The target is MCM-like protein MJ0961 from Methanocaldococcus jannaschii.

Target sequence: RNEELIETLNELGRKKNIIDILSNYLISQIKGYELVKKAIFLQQIKGAFKFLPDGTPLRRDSHILLITDPGIGKSTMLRRIARLFPQNAYASVTTATGGGLTAIVTREATEIGDGWVVKPGVFVRANEGTACIDELTVDKNVMKYILEAMESQTIHVNKGGINVKLPARCAVLAACNPKRGRFDRNLTVIEQIDIPAPLLSRFDLIFPLMDKPNRKSDEEIAEHILNTHIETATKDYKILGAIDIDGITVDEKLLKYYIIYARSCAYIEENQDLYLGEFDETKLIMPYLTDKAKKMIKKYYLEMRKLGEGDNPIPITARQLEAIIRIAEMHAKARLSDKVEDVDAEVAISIIDDCLKQVAYD

Starting nanobody, numbered sequentially rather than by an antibody scheme: EVQLVESGGGVVQPGGSLRLSCAASGFTFSSYTLYWYRQAAGIERELIASIDIGGDTNYVDSVKGRFTISRDNSENTMYLQMNSLRAEDTGLYYCATDYYDFLTGSEYDYWGQGTLVTVSS

Predicted structure:
Amino acid sequence: RNEELIETLNELGRKKNIIDILSNYLISQIKGYELVKKAIFLQQIKGAFKFLPDGTPLRRDSHILLITDPGIGKSTMLRRIARLFPQNAYASVTTATGGGLTAIVTREATEIGDGWVVKPGVFVRANEGTACIDELTVDKNVMKYILEAMESQTIHVNKGGINVKLPARCAVLAACNPKRGRFDRNLTVIEQIDIPAPLLSRFDLIFPLMDKPNRKSDEEIAEHILNTHIETATKDYKILGAIDIDGITVDEKLLKYYIIYARSCAYIEENQDLYLGEFDETKLIMPYLTDKAKKMIKKYYLEMRKLGEGDNPIPITARQLEAIIRIAEMHAKARLSDKVEDVDAEVAISIIDDCLKQVAYD
Amino acid sequence: EVQLVESGGGVVQPGGSLRLSCAASGFTFSSYTLYWYRQAAGIERELIASIDIGGDTNYVDSVKGRFTISRDNSENTMYLQMNSLRAEDTGLYYCATDYYDFLTGSEYDYWGQGTLVTVSS
């Protein structure tokens, strides 16, 4: 049974377009926006698990901000990702507090008196998963908690004799509307972002999702919706939540197994028992960055640094270089490869470049 | 400028009911955990109920099933509904909150003046 599952997962990974197919399956609420869907799918795979020479773990999570017009389905999409795994979590920041996002420390009654209890907030609950943060606010007090959580990936509690460090190693998938509720095509994207620059700089990927009045796109969306309703009426409803890929039926369960298999690098022979048994992080083998991929990424970074010497509003920095590497690692893992190759670098670059062009230059 | 003002205390017979209120001002009410304490004569204050910012409640065993803590963030008011009162419930009832800022490490305790509940025949 496990051998049959592994064979199926490996067969899926050999398909050249598997990442496009699975990302569209995961994020079915939006028509188009393939790079955004791919980025969110890759976010679920996570980057390589690596350490600096001093033992400090490198950040393997990428943070994504969606800035959307109304009606795109951002809340539904965030809830979809939040339900994908038990370690994913959802919160709306408009109703949240700093404690609700990080940790609440309360006294609770016991027979021997009162005791201090620490209750995890969203970032702690989403440890090793994804924190889906809807309706991101600009309140600077809330911003400080978000910045600390995203930057340190820990929450330190020192209250009432309690001195604990809560892990918050999570990816952030956040969404908000533009400053005036919807995008104005006559303004740049950066002018319409109602998020302070310190917080904005913590997101690796910033995607504007505009409700464009495009007749071709509207026809495609309408046809997709209509075909879904037609298929539902003519088929067993329980089967309609699945897709077929060359004779393999892919449903929610198989999608989850694929992500876990890719995330753990269990497809690498030395790691094959990681999700079936005990595993040792120090023995985990990750895809390595090939010379070709390294050269391609370095070239792009240096070219974009050169352009940033002018009056560019958002120059590429070392953070973006690290983000490109993480995304390339995610893409290699998502296709079940033990190498980060030039094709992975190409996809990572295209995602970053698309974000920069839409936010910084246009 | 933080103020917590209790009301609703009084004299009641065993088995009776009272509802205590705590009106709060001077802070963002919805952001803090709230508490009811009671103090009987000759005894230290006892935490009897708490309600956090998410509405999760906790009770000391002696009041479970009889007392209900609640909060109304729109009115900046916390309540304690006390049913099936016993003579041992007699005491001074305080509302309280504490403040902790994870970023600065600042913490403060705030207390009301108390409202007296007497359960006697």
């Amino acid at each position: 049974r496990n051998e049959e599952l592994i064979e199926t997962l490996n067969e899926l990974g050999r398909k050249k377009n598997i990442i496009d197919i699975l990302s569209n399956y995961l994020i079915s609420q939006i028509k188009g926006y393939e790079l955004v869907k791919k980025a969110i799918f890759l976010q679920q795979i996570k980057g390589a698990f690596k350490f600096l020479p001093d033992g400090t773990p490198l950040r393997r999570d990428s943070h994504i901000l969606l800035i959307t017009d109304p009606g795109i389905g951002k809340s539904t999409m965030l809830r979809r990702i939040a339900r994908l795994f038990p370690q994913n979590a959802y919160a709306s920041v408009t109703t949240a507090t700093g404690g609700g996002l990080t940790a609440i420390v309360t006294r609770e009654a016991t027979e021997i008196g009162d005791g201090w209890v620490v209750k995890p907030g969203v970032f702690v609950r989403a440890n090793e998963g994804t924190a889906c943060i809807d309706e991101l606010t600009v309140d600077k007090n809330v911003m400080k908690y978000i910045l600390e959580a995203m930057e340190s990936q820990t929450i330190h509690v020192n209250k009432g004799g309690i001195n604990v460090k809560l892990p918050a190693r999570c990816a952030v998938l956040a969404a908000c509307n533009p400053k005036r509720g919807r995008f104005d095509r006559n303004l740049t994207v950066i002018e319409q972002i109602d998020i302070p620059a310190p917080l904005l700089s913590r997101f690796d990927l910033i995607f504007p999702l505009m409700d464009k009045p495009n007749r071709k796109s509207d026809e495609e969306i309408a046809e997709h919706i209509l075909n879904t309703h037609i298929e539902t009426a003519t088929k067993d409803y329980k089967i309609l939540g699945a897709i077929d890929i060359d004779g393999i039926t892919v449903d929610e369960k198989l999608l989850k197994y694929y992500i876990i298999y890719a995330r753990s690098c269990a497809y690498i022979e030395e790691n094959q028992d990681l999700y079936l048994g005990e595993f040792d992080e120090t023995k985990l083998i990750m895809p390595y960055l090939t010379d070709k991929a390294k050269k391609m990424i370095k070239k792009y970074y240096l070219e974009m640094r050169k352009l940033g010497e002018g009056d560019n509003p958002i120059p590429i920095t070392a953070r973006q270089l690290e983000a490109i590497i993480r995304i390339a690692e995610m893409h290699a893992k998502a296709r079940l490869s033990d190498k980060v190759e030039d094709v992975d670098a190409e996809v990572a670059i295209s995602i970053i470049d698309d974000c920069l062009k839409q936010v910084a230059y246009d | 400028e933080v103020q917590l003002v209790e009301s609703g205390g009084g004299v009641v017979q065993p088995g009776g009911s009272l509802r205590l209120s705590c009106a709060a001002s001077g802070f963002t009410f919805s952001s803090y955990t709230l508490y009811w304490y009671r103090q009987a004569a000759g005894i230290e204050r006892e935490l009897i109920a708490s309600i956090d910012i998410g509405g999760d409640t906790n009770y000391v065993d002696s009041v479970k099933g009889r007392f209900t803590i609640s909060r109304d963030n729109s009115e900046n008011t916390m309540y304690l509904q006390m049913n099936s009162l016993r003579a041992e419930d007699t005491g001074l009832y305080y509302c309280a909150t504490d403040y902790y800022d994870f970023l600065t490490g600042s913490e403060y305790d705030y207390w009301g003046q108390g409202t007296l509940v007497t359960v006697s025949s």

All structures and binding outcomes here are computed predictions, with no experiments behind them.

## Variant 1: positions 33 and 53

The first variant, p.Thr33Ala/p.Ile53Thr, shrank two binder side chains. Thr33 in CDR1 had rested against target Thr106, and Ile53 in CDR2 against target Thr97 and Ile104. Predicted binding was unchanged, so the starting design remained the reference for comparison. Ala33 still met Thr106, while Thr53 only grazed Ile104. A new salt bridge from binder Asp56 to target Lys119 may have offset the lost packing.

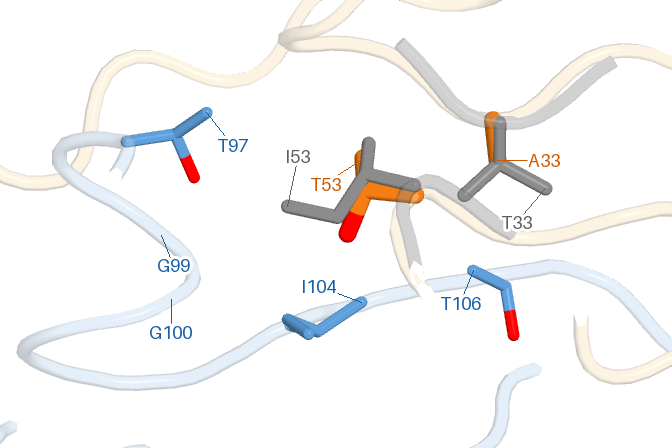
Replacements p.Thr33Ala/p.Ile53Thr, with old side chains gray, new ones orange, and target residues including Thr97, Ile104 and Thr106 blue. Each close-up shows one of several predicted models, with close polar atoms joined by dashes; the text follows the consensus of the predictions, so the two can differ.

## Variant 2: positions 31, 33 and 53

In p.Ser31Asp/p.Thr33Ala/p.Ile53Thr, the same pair was joined by a replacement of CDR1 Ser31, which had brushed target Thr97. Predicted affinity fell slightly. Asp31 stayed just as peripheral, while binder Phe102 lost its packing against target Ala103, Val105 and Val157. The local contacts did not explain that shift.

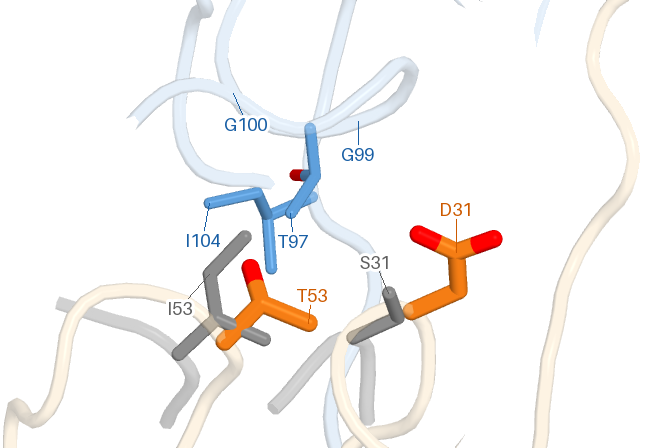
Replacements p.Ser31Asp/p.Ile53Thr beside target Thr97 and Ile104.

## Variant 3: positions 53 and 98

With p.Ile53Thr/p.Asp98Glu, the CDR2 change was paired with a longer acid in CDR3, where Asp98 had touched target Trp116 and formed a salt bridge with target Lys159. This was a poorer predicted binder, and it could not be placed reliably on the target. Since Thr53 had been tolerated in variant 1, glutamate's extra length was the likelier cause, though it was never tested alone.

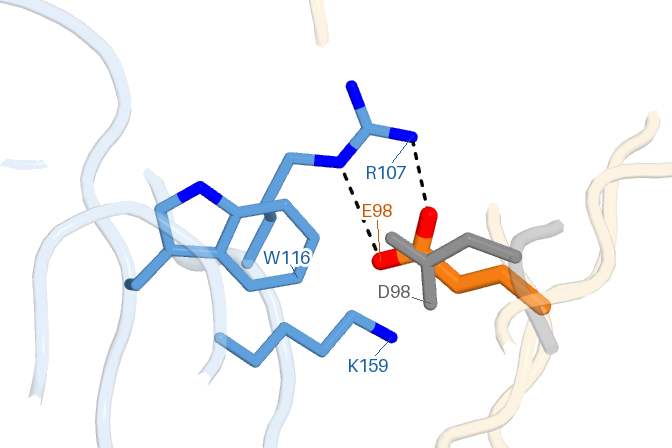
Replacement p.Asp98Glu among target Arg107, Trp116 and Lys159.

## Variant 4: position 33

Next, p.Thr33Gln lengthened the side chain lying against target Thr106. Predicted affinity held level. Gln33 kept that contact and hydrogen-bonded to the backbone of target Val105. However, binder Ser50 and Tyr100 lost their own bonds to the target backbone, so gains and losses may have cancelled.

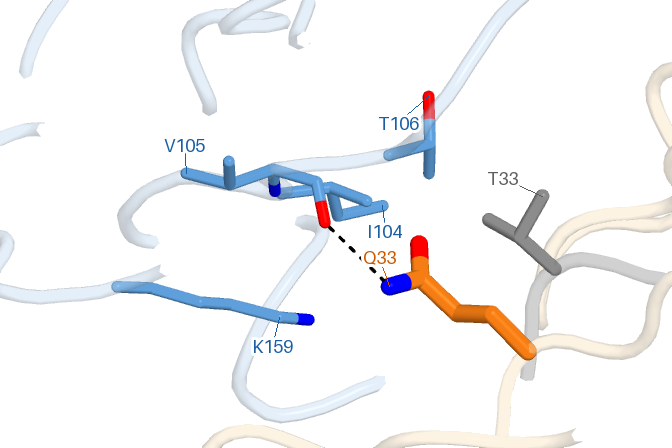
Replacement p.Thr33Gln next to target Val105 and Thr106.

## Variant 5: position 54

The replacement p.Gly54Tyr put an aromatic ring in CDR2, where glycine had made no lasting target contact. Predicted binding improved, and this variant became the reference. Tyr54 lay against target Gly100 and Ile104, and binder Asp52 also settled against Ile104. The ring probably helped by covering nonpolar surface that glycine, lacking a side chain, could not reach.

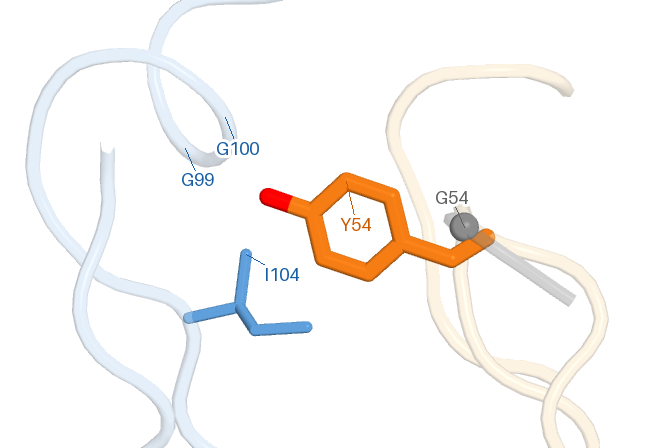
Replacement p.Gly54Tyr with target Gly99, Gly100 and Ile104.

## Variant 6: positions 31, 54 and 106

The combination p.Ser31Asp/p.Tyr54Gly/p.Ser106Thr removed that ring and changed two binder serines: Ser31, at the edge of target Thr97, and CDR3 Ser106, which had no stable partner. It was expected to hurt slightly. None of the new residues held a target contact, and uncovering target Gly100 and Ile104 was the simplest explanation.

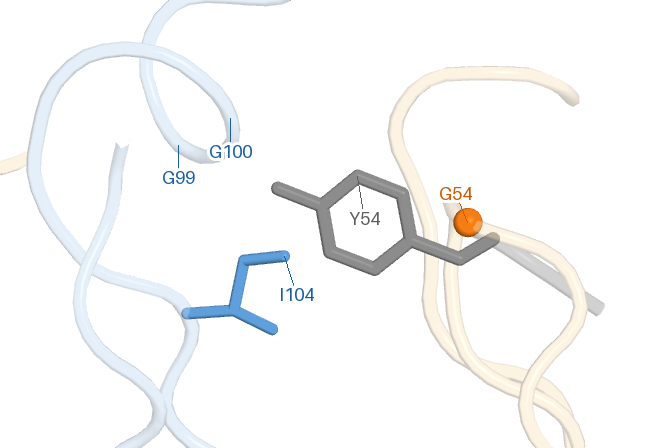
Replacement p.Tyr54Gly near target Gly100 and Ile104.

## Variant 7: positions 30 and 61

Two positive charges arrived with p.Ser30Arg/p.Asp61Lys. CDR1 Ser30 had skimmed target Thr97, and framework Asp61 had no persistent contact in the reference. Predicted binding stayed about the same. Arg30 hydrogen-bonded to the backbone of target Thr95, and Lys61 formed a salt bridge with target Glu111. Such polar pairs may barely repay the cost of shedding water.

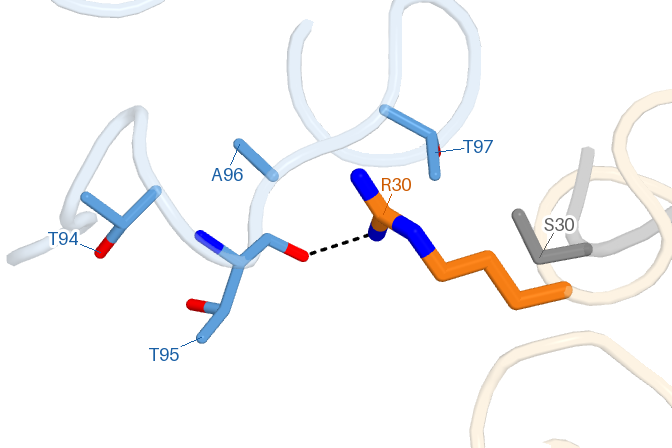
Replacement p.Ser30Arg alongside target Thr94 through Thr97.

## Variant 8: positions 33, 53 and 54

The set p.Thr33Gln/p.Ile53Thr/p.Tyr54Gly altered three binder residues that together covered target Gly100, Ile104 and Thr106. Predicted binding was probably reduced. Gln33 contacted Ile104 and Thr106 and bonded to the backbone of target Val105, while Thr53 hydrogen-bonded to target Thr97. These additions apparently could not make up for the missing tyrosine.

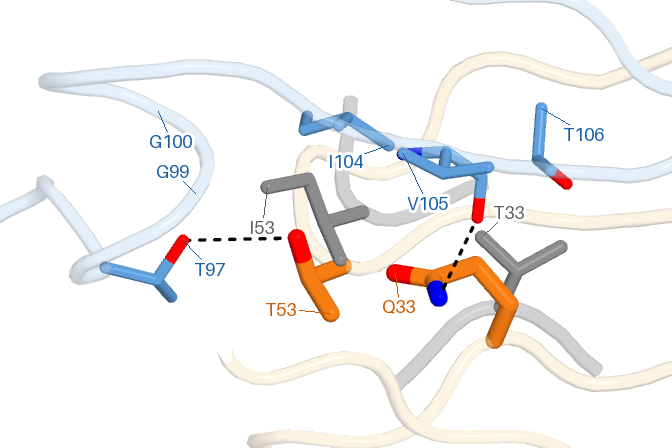
Replacements p.Thr33Gln/p.Ile53Thr with target Thr97, Ile104, Val105 and Thr106.

## Variant 9: position 30

Here p.Ser30Arg was tested alone, replacing the serine at the fringe of target Thr97. There was no real change in predicted affinity. Arg30 leaned on Thr97 and hydrogen-bonded to the backbone of target Thr95 and Ala96. Immobilizing a long, flexible side chain may have cost about as much as those contacts returned.

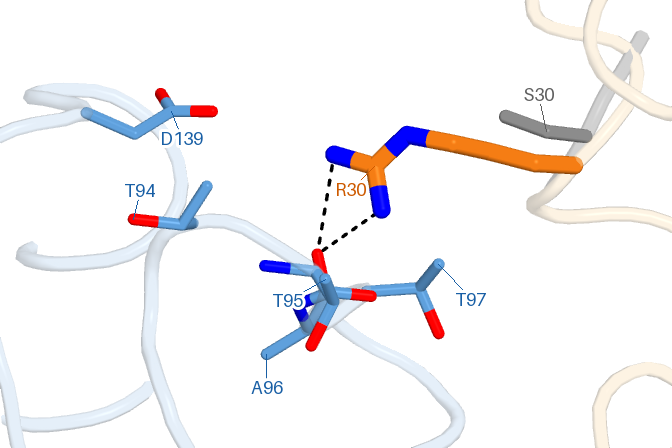
Replacement p.Ser30Arg near target Thr95, Ala96, Thr97 and Asp139.

## Variant 10: positions 30, 102 and 110

In p.Ser30Arg/p.Phe102Trp/p.Tyr110His, the arginine came with two CDR3 replacements. Phe102 had rested on target Ile155, while Tyr110 had no regular target contact. Predicted binding was again unchanged.

Arg30 formed a salt bridge with target Asp139. Trp102 spread across target Thr102, Tyr145, Glu148 and Ile155 and hydrogen-bonded to that threonine, while His110 found no partner. Possibly offsetting the gains, binder Asp61 sat near the like-charged target Glu111, and binder Asp52 slipped off target Ile104.

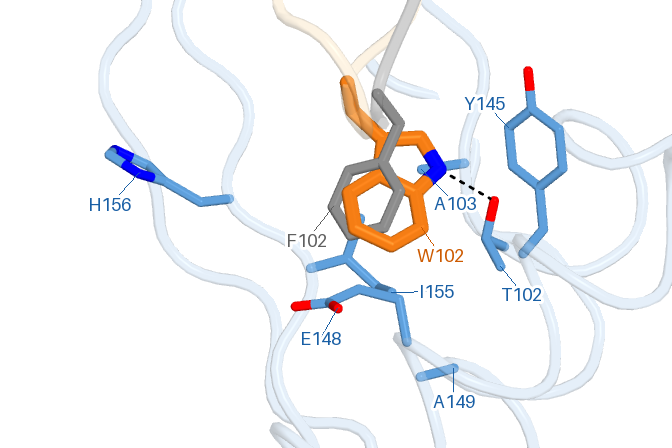
Replacement p.Phe102Trp among target Thr102, Tyr145, Glu148 and Ile155.

## Variant 11: positions 31, 61 and 102

The next combination was p.Ser31Asp/p.Asp61Lys/p.Phe102Trp. Of the old residues, only Phe102 had a firm contact, with target Ile155. Predicted affinity rose slightly, and all three replacements entered the reference.

Trp102 repeated its broad packing and hydrogen bond, Lys61 lay against target Glu111, and Asp31 hardly reached target Thr97. Binder Glu107 also gained a salt bridge to target Lys159. A larger ring together with a complementary charge near Glu111 plausibly helped, but the individual contributions were not separated.

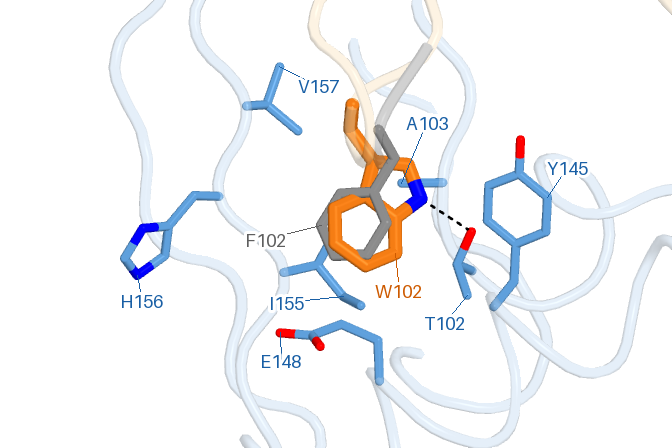
Replacement p.Phe102Trp with target Thr102, Tyr145, Ile155 and Val157.

## Variant 12: positions 53, 61 and 102

With p.Ile53Thr/p.Lys61Asp/p.Trp102Phe, two of those replacements were reversed, and the isoleucine against target Thr97 and Ile104 was shortened. The result was a poorer predicted binder. Phe102 retained only target Ile155, Asp61 approached the negative charge of target Glu111, and Thr53 made only glancing contacts. Lost packing and charge repulsion could both have contributed.

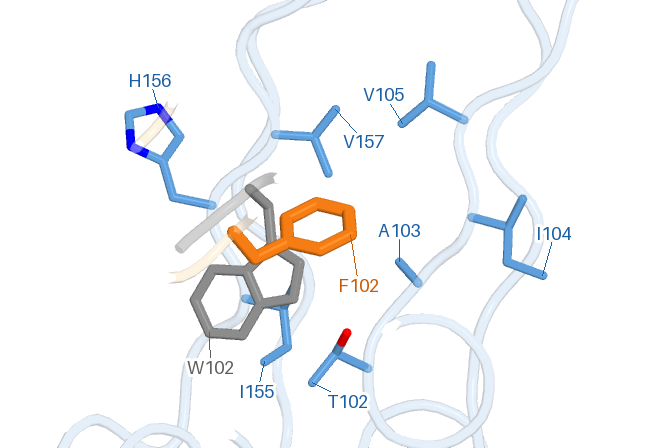
Replacement p.Trp102Phe beside target Thr102, Ile155 and Val157.

## Variant 13: positions 30, 32 and 53

The set p.Ser30Arg/p.Tyr32His/p.Ile53Thr changed two CDR1 residues without stable contacts in the reference, plus the isoleucine on target Thr97 and Ile104. Predicted binding improved, making this the new reference.

Arg30 bonded to the backbone of target Ala96, lay along Thr97 and paired with target Asp139. His32 held no contact and Thr53 only faint ones, which pointed to the arginine. Yet Arg30 had brought no gain in three earlier variants, once with the same salt bridge, so any benefit seemed to depend on its neighbours.

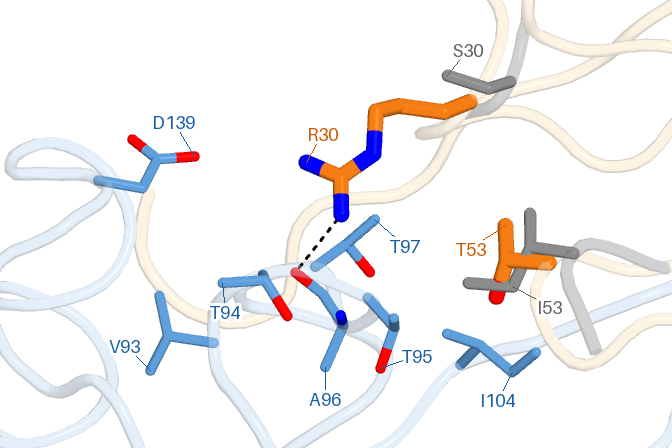
Replacements p.Ser30Arg/p.Ile53Thr with target Ala96, Thr97, Ile104 and Asp139.

## Variant 14: positions 32, 102 and 110

In p.His32Tyr/p.Trp102Phe/p.Tyr110His, only the tryptophan had been engaged, spanning target Thr102, Tyr145, Glu148 and Ile155. Predicted affinity fell. Phe102 still touched the threonine and isoleucine but lost the other two and the hydrogen bond, which its ring cannot donate. With Tyr32 and His110 making no consistent contact, the smaller ring was the likeliest cause.

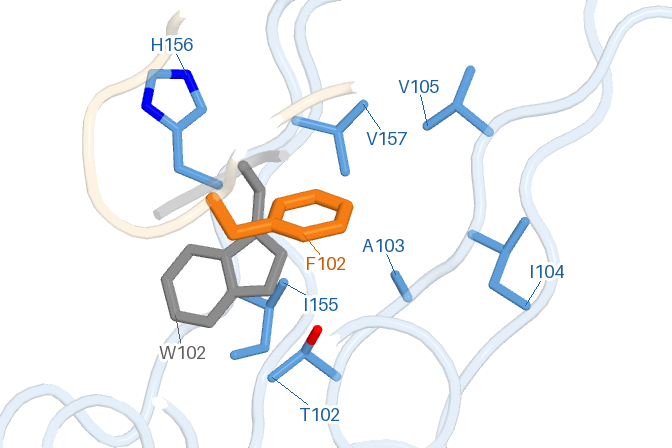
Replacement p.Trp102Phe near target Thr102, Ala103 and Ile155.

## Variant 15: positions 33, 53 and 102

The combination p.Thr33Leu/p.Thr53Phe/p.Trp102Ser enlarged two binder threonines, one on target Thr106 and one loosely against target Thr97 and Ile104, while shrinking the broadly packed tryptophan. Predicted binding was essentially unchanged, and the reference stayed.

Ser102 kept only the hydrogen bond to target Thr102. Leu33 covered target Ile104 and Thr106, and Phe53 covered target Thr97, Gly99 and Ile104. This added packing may have compensated for the ring, or the hydrogen bond may have supplied much of tryptophan's value.

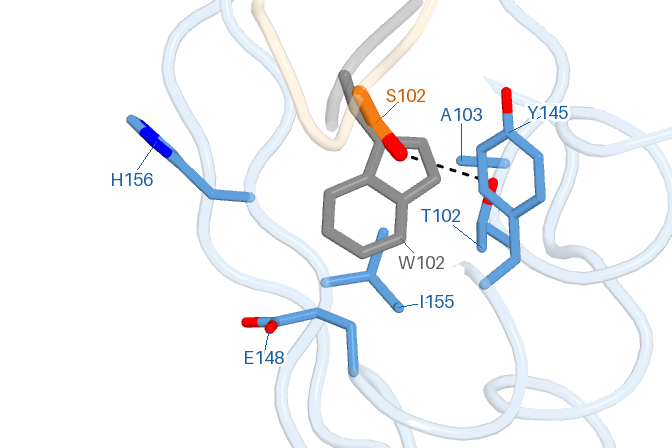
Replacement p.Trp102Ser among target Thr102, Tyr145, Glu148 and Ile155.

## The final design and what the predictions favored

Variant 13 was the best overall, carrying p.Ser30Arg/p.Ser31Asp/p.Tyr32His/p.Ile53Thr/p.Gly54Tyr/p.Asp61Lys/p.Phe102Trp. It was a far better predicted binder than the start, with moderate confidence in its modelled interface.

Final sequence: EVQLVESGGGVVQPGGSLRLSCAASGFTFRDHTLYWYRQAAGIERELIASIDTYGDTNYVKSVKGRFTISRDNSENTMYLQMNSLRAEDTGLYYCATDYYDWLTGSEYDYWGQGTLVTVSS

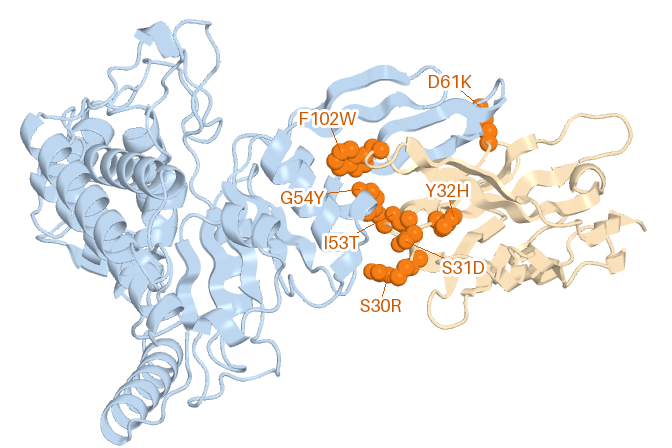
The final complex, with the target pale blue, the binder pale orange and side chains that differ from the start as orange spheres.

The favored design kept much of its original footprint. Binder Tyr35, Tyr37, Leu47, Asn58 and Val60 held the target stretch from Arg107 to Asp114, and binder Asp52 paired with target Lys119. In CDR3, Tyr100 lay along target Val157 to Lys159, while Asp101 and Leu103 met target Tyr145. None of these was varied.

Beyond that, the predictions most clearly favored tyrosine at binder position 54, over target Gly100 and Ile104. At 102 they leaned toward tryptophan, which both packed and hydrogen-bonded, although serine sufficed alongside larger hydrophobic residues at 33 and 53. Positive side chains at 30 and 61, facing target Asp139 and Glu111, were favored only in combination with other replacements.

The predictions argued against glycine at 54 and, less directly, against returning to phenylalanine at 102, placing an acid at 61, or lengthening Asp98 to glutamate.